Nanobody mutants against indole-3-glycerol phosphate synthase

The target is indole-3-glycerol phosphate synthase: MTTILDQIFEEKRRDVNQLKMTLPVDELRKMVKDVPSCGDFKGALAGRECAVIAEVKFRSPSKGPLKKDLDPALIAESYEQNGAAAISVLTDRTFFGGEKLNLNIIRRVVALPLLRKDFILDAWQIYESRMLGADAILLIVAMLGENQLQEYLDLASALGMAALVEVHDRGELERALAAGADIVGINNRDLKTFVTDLNTSLELIGFIPRDRIAVTESGIRSREDIERLMAAGIGAFLIGETLMTAPDIGKKLRELLGNEGVAP

The starting nanobody, numbered sequentially rather than by an antibody scheme: EVQLVESGGGLVQPGGSLTLSCAASGFTFSIYIMAWYRQAPGKKRELVAGVASQGFIQYMDSVKGRFTISRDNAKNSVYLQMNSLRAEDTAVYYCAAIDRDNNYFDYWGQGTLVTVSS

Co-folded model of the target and the binder:
């Protein structure tokens, strides 16, 4: 069955091949030598009992007046001031409506580690991510062969970046662990059906070794959801729309962290 | 306020045809994957068909060749043309808007009943 995601991945592959013709990977390798050291994405997650990776998105389709005039820098500063452990930055223009420049903008105004949220299917993109100032990249097991996953994990490590390795089921989890993933993202949304179910995280957490970091993705609406997942042993959460649609983003973040009191 | 309103369900004989419609409002329609799901009594909800704004389309295997999904971004509407209907197609059909980013919410209609029976 050809899925919508398969078609999107093929479009992305064509886009990357075009970029490689104008900026060969050998030139990127030279450029990354001068980029400052990465922030510690893994340490930022591990150092908290409840770690939120707060996602920045410029399109909010579901509420009245959109926050489309809000500067990504202002959003990122609010996330940092209100206790986020890290920031997820959407860089895919076609599928996510993101922009690569936002990594540069956000890098300049916050110290938090930055996760590049994009579809990585070529090593060129890993070098590009380093050049853009990402501290971590997303690797989706469903998109990658076993050799690719291993190669990309090794390359990210050699460049000083962390990798969030996203899985959807037990088989993908076993592949991620066999490849040496330190940080495992459990995506509660099925890639083929788009159905979101928090039980995916509850079922998979028992198979993740205690010395690895488990991140739950998708479907987190409330502090109650976070507490349920924490009770099952998950300590890190990637959260987007719940924050971006709140009237007061900073207050919502403090609420989700269990810190409804005075600002950090 | 997000609204997804389905219509076009009803009773039809095996081999017959129906067109389901979904009128959407309260969100930027063109950036969502629009989809039809169905749920038969005692069964899990399943994806029937989806269409991305770029025109990428997906069908479940059992409906491929019989059902056609389409969208009209100017009218904020999505359609499911159902041909050669079978008894196993009997279900409540739901319109859904699926955010491309997995960390954002999906929206659902209330459903429309399709019954395929002699």
């Amino acid at each position: 069955m050809t899925t919508i995601l398969d078609q999107i991945f093929e479009e992305k592959r064509r886009d990357v091949n075009q970029l490689k013709m104008t900026l060969p990977v050998d030139e990127l390798r030279k450029m990354v030598k001068d980029v400052p050291s990465c922030g510690d994405f893994k340490g930022a997650l591990a150092g908290r009992e409840c770690a939120v990776i707060a996602e920045v998105k410029f399109r909010s389709p579901s509420k009245g007046p959109l926050k489309k005039d809000l500067d990504p820098a202002l959003i990122a500063e609010s996330y940092e001031q209100n206790g986020a452990a890290a920031i997820s930055v959407l860089t895919d223009r076609t599928f996510f409506g993101g922009e690569k420049l936002n990594l540069n903008i956000i890098r300049r105004v916050v110290a938090l580690p930055l996760l590049r949220k994009d579809f990585i299917l070529d090593a060129w993109q890993i070098y590009e991510s380093r050049m853009l100032g990402a501290d971590a990249i997303l690797l989706i097991v469903a998109m990658l062969g076993e050799n690719q996953l291993q190669e990309y994990l090794d390359l990210a490590s050699a460049l000083g970046m962390a990798a969030l390795v996203e899985v959807h089921d037990r088989g993908e989890l076993e592949r991620a662990l066999a490849a040496g993933a330190d940080i495992v993202g459990i995506n509660n949304r099925d890639l083929k059906t788009f159905v979101t179910d928090l039980n995916t995280s509850l079922e998979l957490i028992g198979f993740i070794p205690r010395d690895r970091i488990a991140v739950t993705e998708s479907g987190i609406r409330s502090r109650e959801d976070i507490e349920r997942l924490m009770a099952a042993g998950i300590g890190a959460f990637l959260i987007g729309e719940t924050l971006m649609t709140a009237p007061d983003i900073g207050k919502k973040l403090r609420e989700l962290l269990g810190n409804e009191g005075v600002a950090p | 306020e997000v609204q997804l309103v389905e219509s076009g369900g009803g009773l039809v004989q095996p081999g017959g045809s129906l067109t389901l419609s979904c009128a959407a409002s309260g969100f930027t329609f063109s950036i969502y994957i629009m989809a039809w799901y169905r749920q038969a009594p005692g069964k899990k909800r399943e994806l029937v068909a989806g269409v991305a704004s770029q025109g990428f389309i997906q069908y479940m295997d059992s409906v491929k060749g019989r059902f056609t999904i389409s969208r009209d971004n100017a009218k904020n509407s999505v359609y499911l043309q159902m041909n050669s209907l079978r008894a196993e197609d009997t279900a409540v059909y739901y319109c859904a808007a699926i955010d491309r980013d997995n960390n954002y919410f999906d929206y659902w209609g209330q459903g429309t009943l399709v019954t395929v029976s002699s």

All structures and binding outcomes here come from computation, not from experiment.

1. Problem: The binder's CDR3 residue Phe105 lies against the target's Arg221, Glu241 and Thr242, and its backbone hydrogen-bonds to Glu241. What does F105Y do? Solution: It gives a predicted loss, so the start remains the running best. The mutant cannot be placed confidently, but the added hydroxyl may be hard to accommodate here.

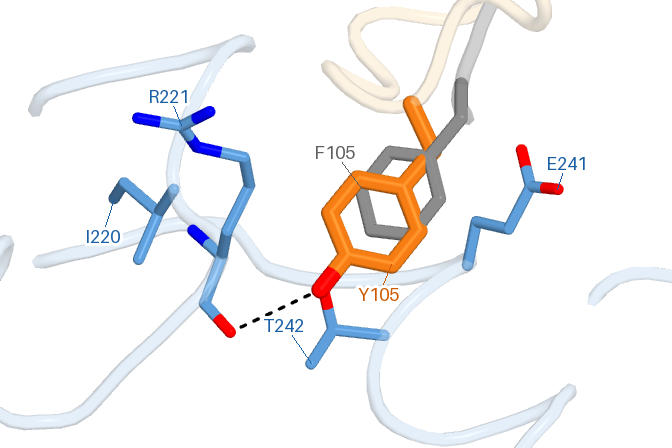
F105Y, with the old side chain gray, the new one orange, and the target's Arg221, Glu241 and Thr242 blue. Each close-up shows one of several predicted models, with close polar atoms joined by dashes; the description keeps to bonds found in a majority of the models.

2. Problem: Asp101 in CDR3 forms a salt bridge with the target's Lys117 and touches Leu90 and Phe96, but sits near the like-charged Glu55. How does D101A fare? Solution: The predicted loss is large, and no reliable pose emerges. The salt bridge probably outweighs any repulsion from Glu55.

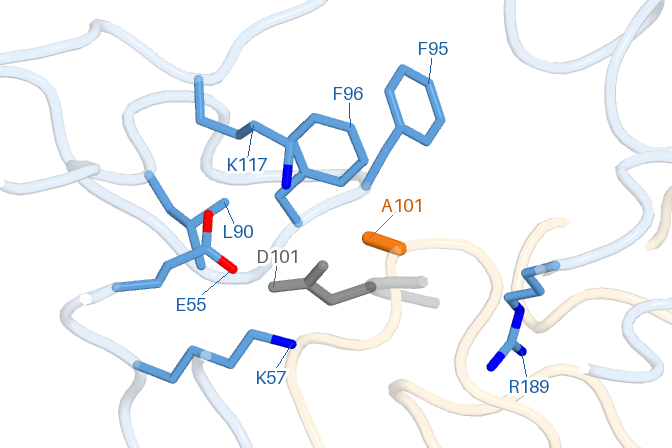
D101A among target residues Glu55, Leu90, Phe96 and Lys117.

3. Problem: Ile31 in CDR1 rests against the target's Arg59. What follows from I31Q? Solution: A large predicted loss follows, leaving the binder's placement uncertain. A flexible, polar amide may be a poor substitute for nonpolar surface against this target loop.

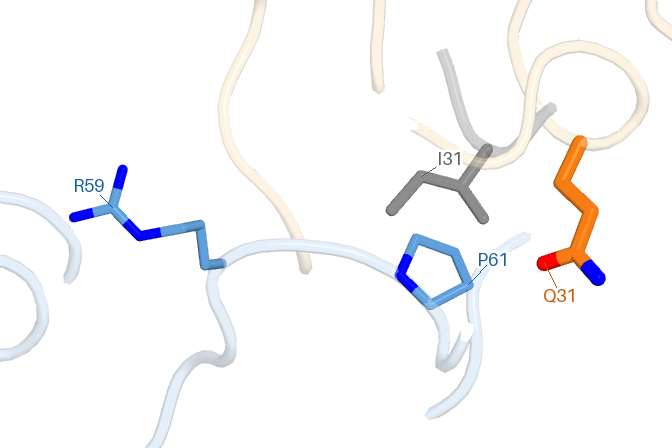
I31Q beside the target's Arg59 and Pro61.

4. Problem: Asp106 in CDR3 makes a salt bridge with the target's Arg189. What is the effect of D106S? Solution: The mutant shows a large predicted loss and has no dependable pose. Serine cannot supply the charge pairing, which may matter in the starting interface.

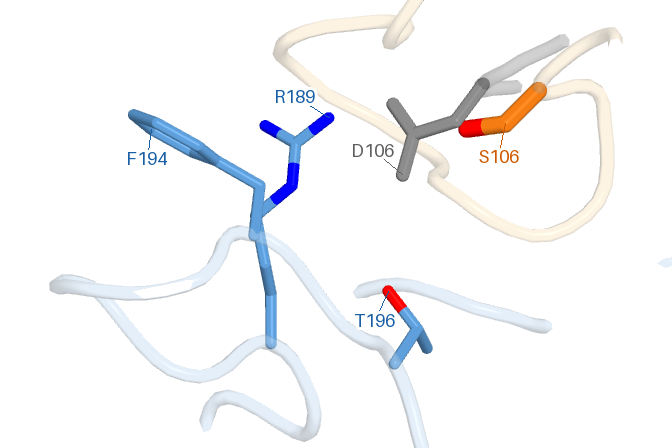
D106S near the target's Arg189, Phe194 and Thr196.

5. Problem: The binder's Ile31 touches the target's Arg59. How does I31F compare? Solution: It brings a predicted gain and becomes the running best. Phe31 keeps Arg59 and reaches Gly97, suggesting that a broad ring spans these target loops better. Elsewhere, binder Phe56 meets target Phe95, and binder Gln58 meets target Met1.

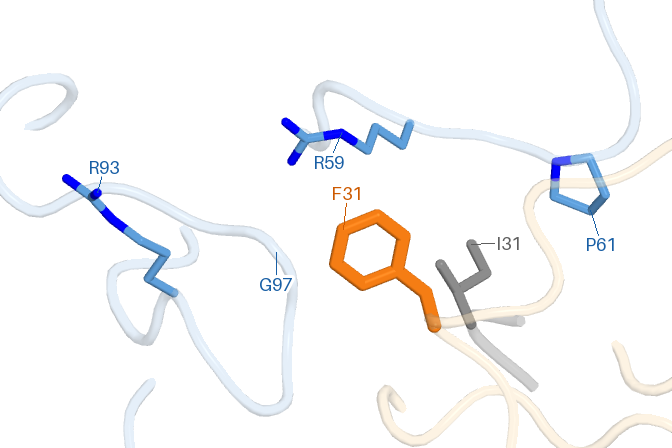
I31F with target residues Arg59, Pro61, Arg93 and Gly97.

6. Problem: Tyr104 in CDR3 contacts the target's Glu55, Lys57, Gly240, Glu241 and Met244. What happens with Y104G? Solution: The result is a predicted gain, and Y104G joins I31F in the running best. Gly104 only grazes Lys57 and Glu241, and CDR2 loses contacts with the target's Phe95 and Met1. However, binder Asp101 gains a salt bridge to target Lys57, so removing the ring may let the loop pair its charges better, even though binder Asp99 now lies near the like-charged Glu241.

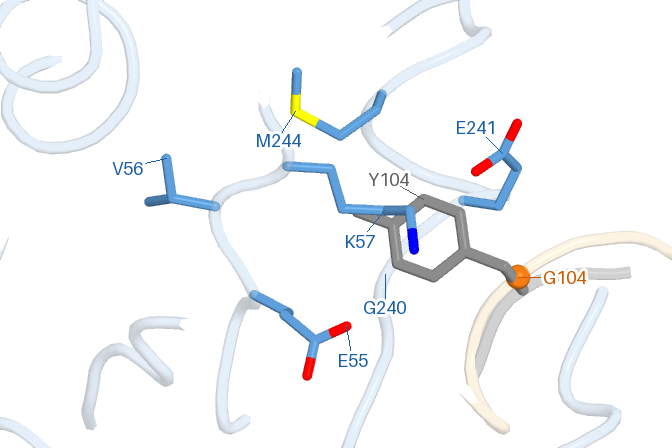
Y104G amid the target's Glu55, Lys57, Glu241 and Met244.

7. Problem: Arg100 in CDR3 leans on the target's Phe95 and hydrogen-bonds to the backbone of Thr94 and Phe95. What does R100W change? Solution: Predicted binding is about level, and the mutation is not kept. Trp100 contacts the target's Ile4, Ile8, Phe95 and Phe96, while its backbone still bonds to Arg189. The new packing may just offset the lost hydrogen bonds.

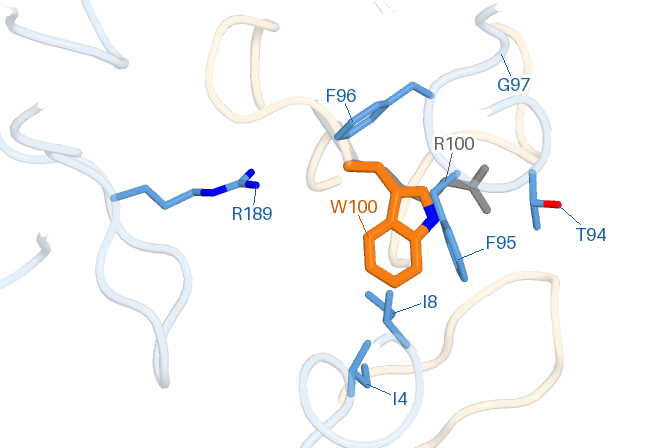
R100W with the target's Ile4, Ile8, Phe95 and Phe96.

8. Problem: The binder's Asp101 now pairs with both Lys57 and Lys117 of the target. How does D101Q fare? Solution: It suffers a large predicted loss, with no trustworthy pose. Since neither alanine nor polar glutamine can stand in, these lysines probably call for a negative charge.

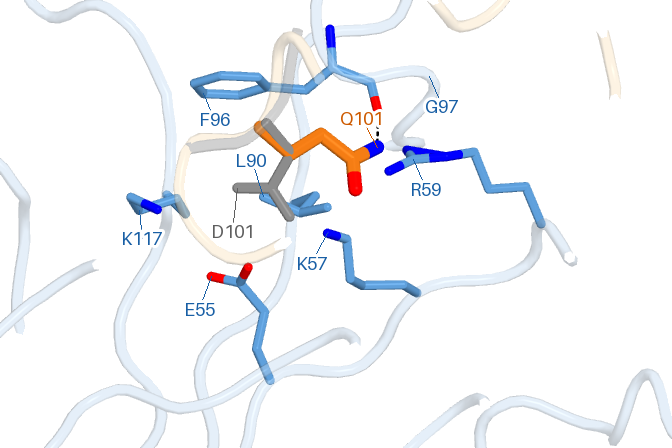
D101Q near the target's Glu55, Lys57 and Lys117.

9. Problem: Tyr59 in CDR2 only brushes the target's Met1. What comes of Y59V? Solution: The prediction hardly moves, and the running best stands. Val59 is just as peripheral, which likely explains the indifference. Binder Tyr32 picks up target Pro61, while binder Leu47 loses target Phe194.

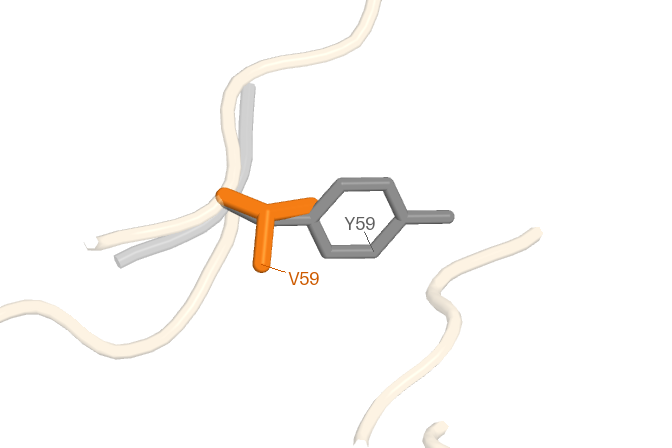
Y59V, with no target residue near enough to be drawn.

10. Problem: The binder's Arg100 bonds to the target backbone at Thr94 and Phe95 and lies against Phe95. What does R100I do? Solution: It yields a predicted gain and enters the running best. Ile100 nestles against the target's Ile8, Phe95 and Phe96, keeping its backbone bond to Arg189. Binder Phe31 gains target Thr94, and binder Gln54 and Phe56 regain Phe95. A compact hydrophobic side chain may fill this patch while letting its neighbors settle better than tryptophan does.

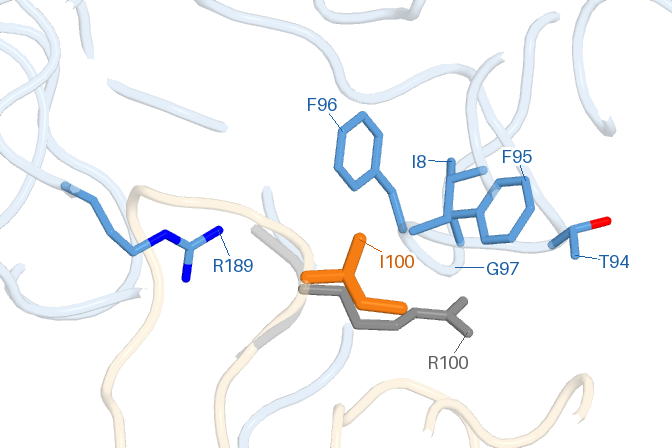
R100I beside target residues Ile8, Thr94, Phe95 and Phe96.

11. Problem: The binder's Asp106 now only skims the target's Arg189, Phe194, Thr196 and Arg221. How does D106H compare? Solution: Predicted binding is essentially unchanged, and Asp106 stays. His106 makes glancing contact with Phe194 and Arg221, and binder Asn103 gains a hydrogen bond to target Glu55. The contrast with D106S may arise because this running best has no salt bridge here to lose.

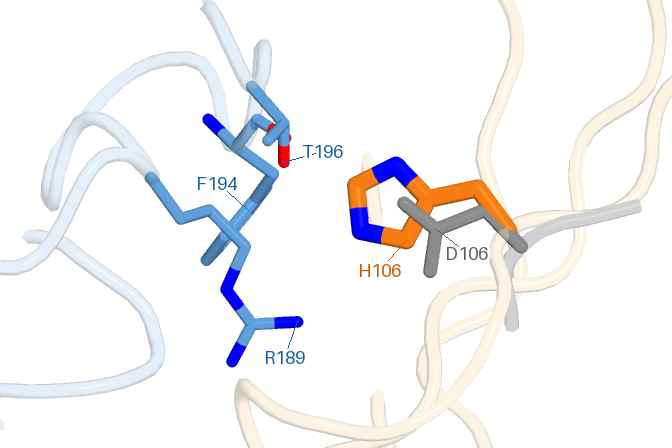
D106H with the target's Arg189, Phe194 and Thr196.

12. Problem: Ile33 in CDR1 sits against the target's Ile4 and Phe194. What is the effect of I33W? Solution: A large predicted loss results. Trp33 touches the same residues, but binder Phe31 loses the target's Thr94, Phe96 and Gly97. The bulky ring probably displaces CDR1, at a cost that new contacts, including a Phe31 backbone bond to target Arg59, do not repay.

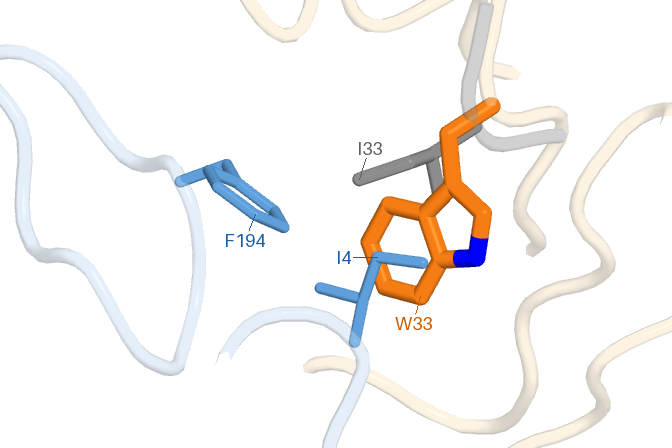
I33W next to the target's Ile4 and Phe194.

13. Problem: Phe56 in CDR2 covers the target's helical residues Ile4, Gln7, Ile8 and Glu11, along with Phe95. What does F56Y bring? Solution: It is a predicted tie and is not carried forward. Tyr56 keeps the helix contacts and hydrogen-bonds to the target's Glu11 and Arg14, but loses Phe95. The new bonds may be worth little more than those to water that they replace.

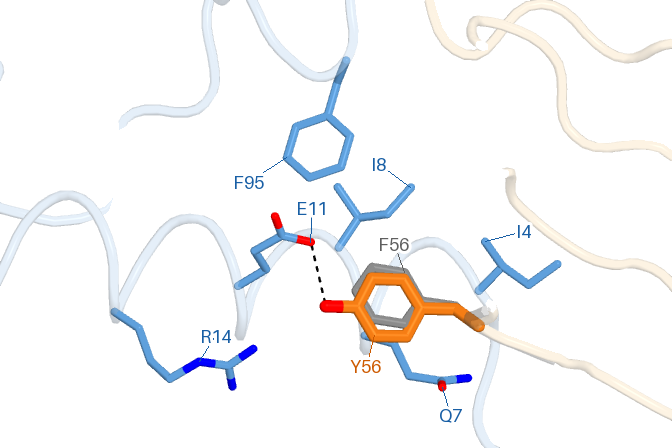
F56Y with target residues Ile4, Gln7, Ile8, Glu11 and Arg14.

14. Problem: Gln58 in CDR2 touches the target's Thr3 and Ile4 and hydrogen-bonds to the backbone of Ile4 and Lys192. How does Q58K fare? Solution: The outcome is a predicted loss. Lys58 contacts only Lys192, binder Ile57 loses its backbone bond to target Gln7, and binder Phe56 leaves target Phe95. Glutamine's amide, both donor and acceptor, seems to link two target segments as lysine cannot.

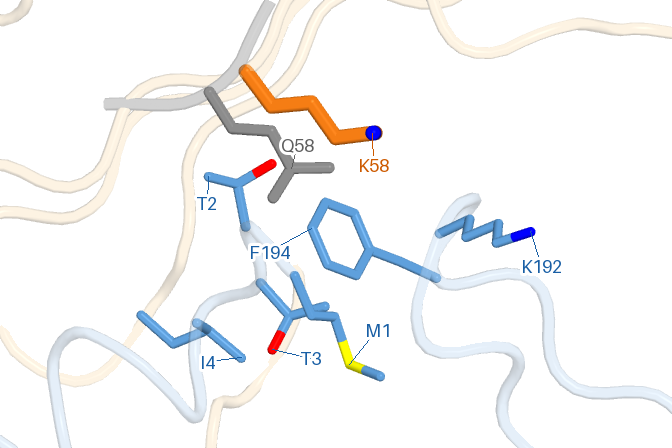
Q58K near the target's Thr3, Ile4 and Lys192.

15. Problem: The binder's Phe31 lies across the target's Arg59, Thr94, Phe96 and Gly97. What follows from F31Y? Solution: Little change is predicted, so Phe31 remains. Tyr31 holds these contacts except Thr94, suggesting that the ring matters and the hydroxyl adds little.

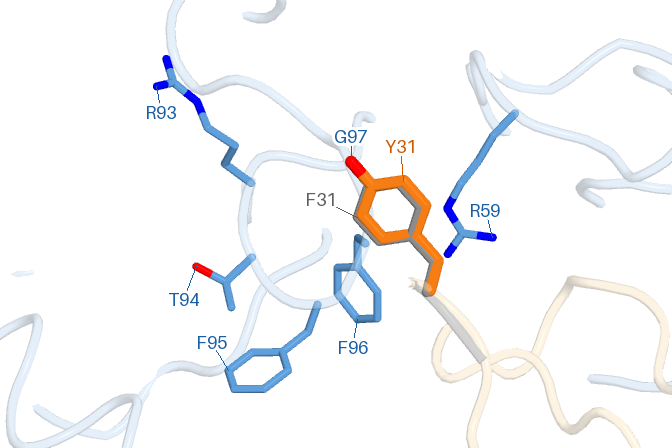
F31Y among the target's Arg59, Thr94, Phe96 and Gly97.

16. Problem: Asn103 in CDR3 touches the target's Leu238, hydrogen-bonds to the Ser218 backbone and pairs backbone to backbone with Glu241. What does N103Y do? Solution: It produces a predicted loss. Tyr103 keeps Leu238, reaches the target's Glu55 and Lys117 and bonds to Glu217, but the original hydrogen bonds disappear. Binder residues Phe31, Asp101 and Asn102 also lose packing, so the ring probably crowds the site.

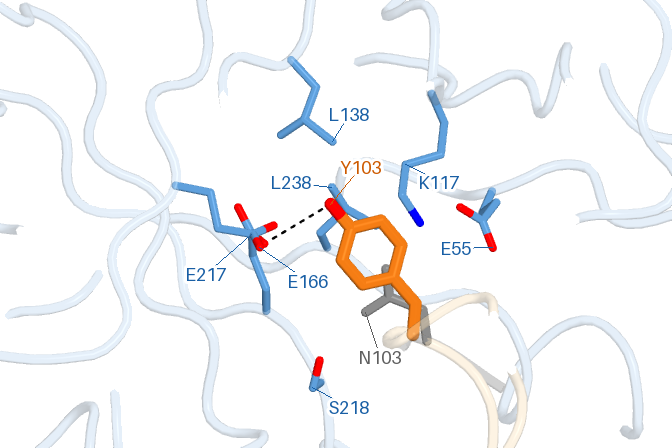
N103Y with the target's Glu55, Lys117, Glu217, Ser218 and Leu238.

The best design overall, a large predicted gain over the start with a confidently modelled interface, is I31F/R100I/Y104G: EVQLVESGGGLVQPGGSLTLSCAASGFTFSFYIMAWYRQAPGKKRELVAGVASQGFIQYMDSVKGRFTISRDNAKNSVYLQMNSLRAEDTAVYYCAAIDIDNNGFDYWGQGTLVTVSS

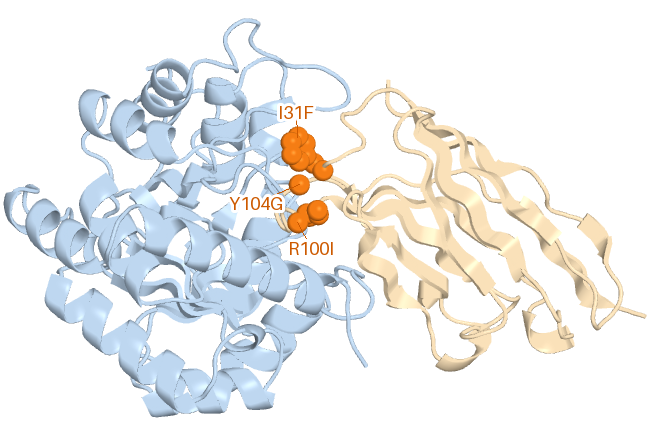
The final complex, with the target pale blue, the binder pale orange and the side chains that differ from the start as orange spheres.

For this target, the predictions favor a binder whose CDR3 combines charge pairing with close packing. That means aspartate at 101 for the target's Lys57 and Lys117, a compact hydrophobe at 100 for Ile8, Phe95 and Phe96, a hydrogen-bonding asparagine at 103, glycine rather than tyrosine at 104, and phenylalanine at 105. In the binder's other loops, they favor aromatic rings at 31 and 56, a modest hydrophobe at 33, and glutamine at 58 to bond with the target's backbone.

The predictions argue against neutralizing binder position 101, putting bulky rings at 33 or 103, and placing glutamine at 31, lysine at 58 or tyrosine at 105. They also favor keeping the binder's Asp106 wherever it pairs with the target's Arg189.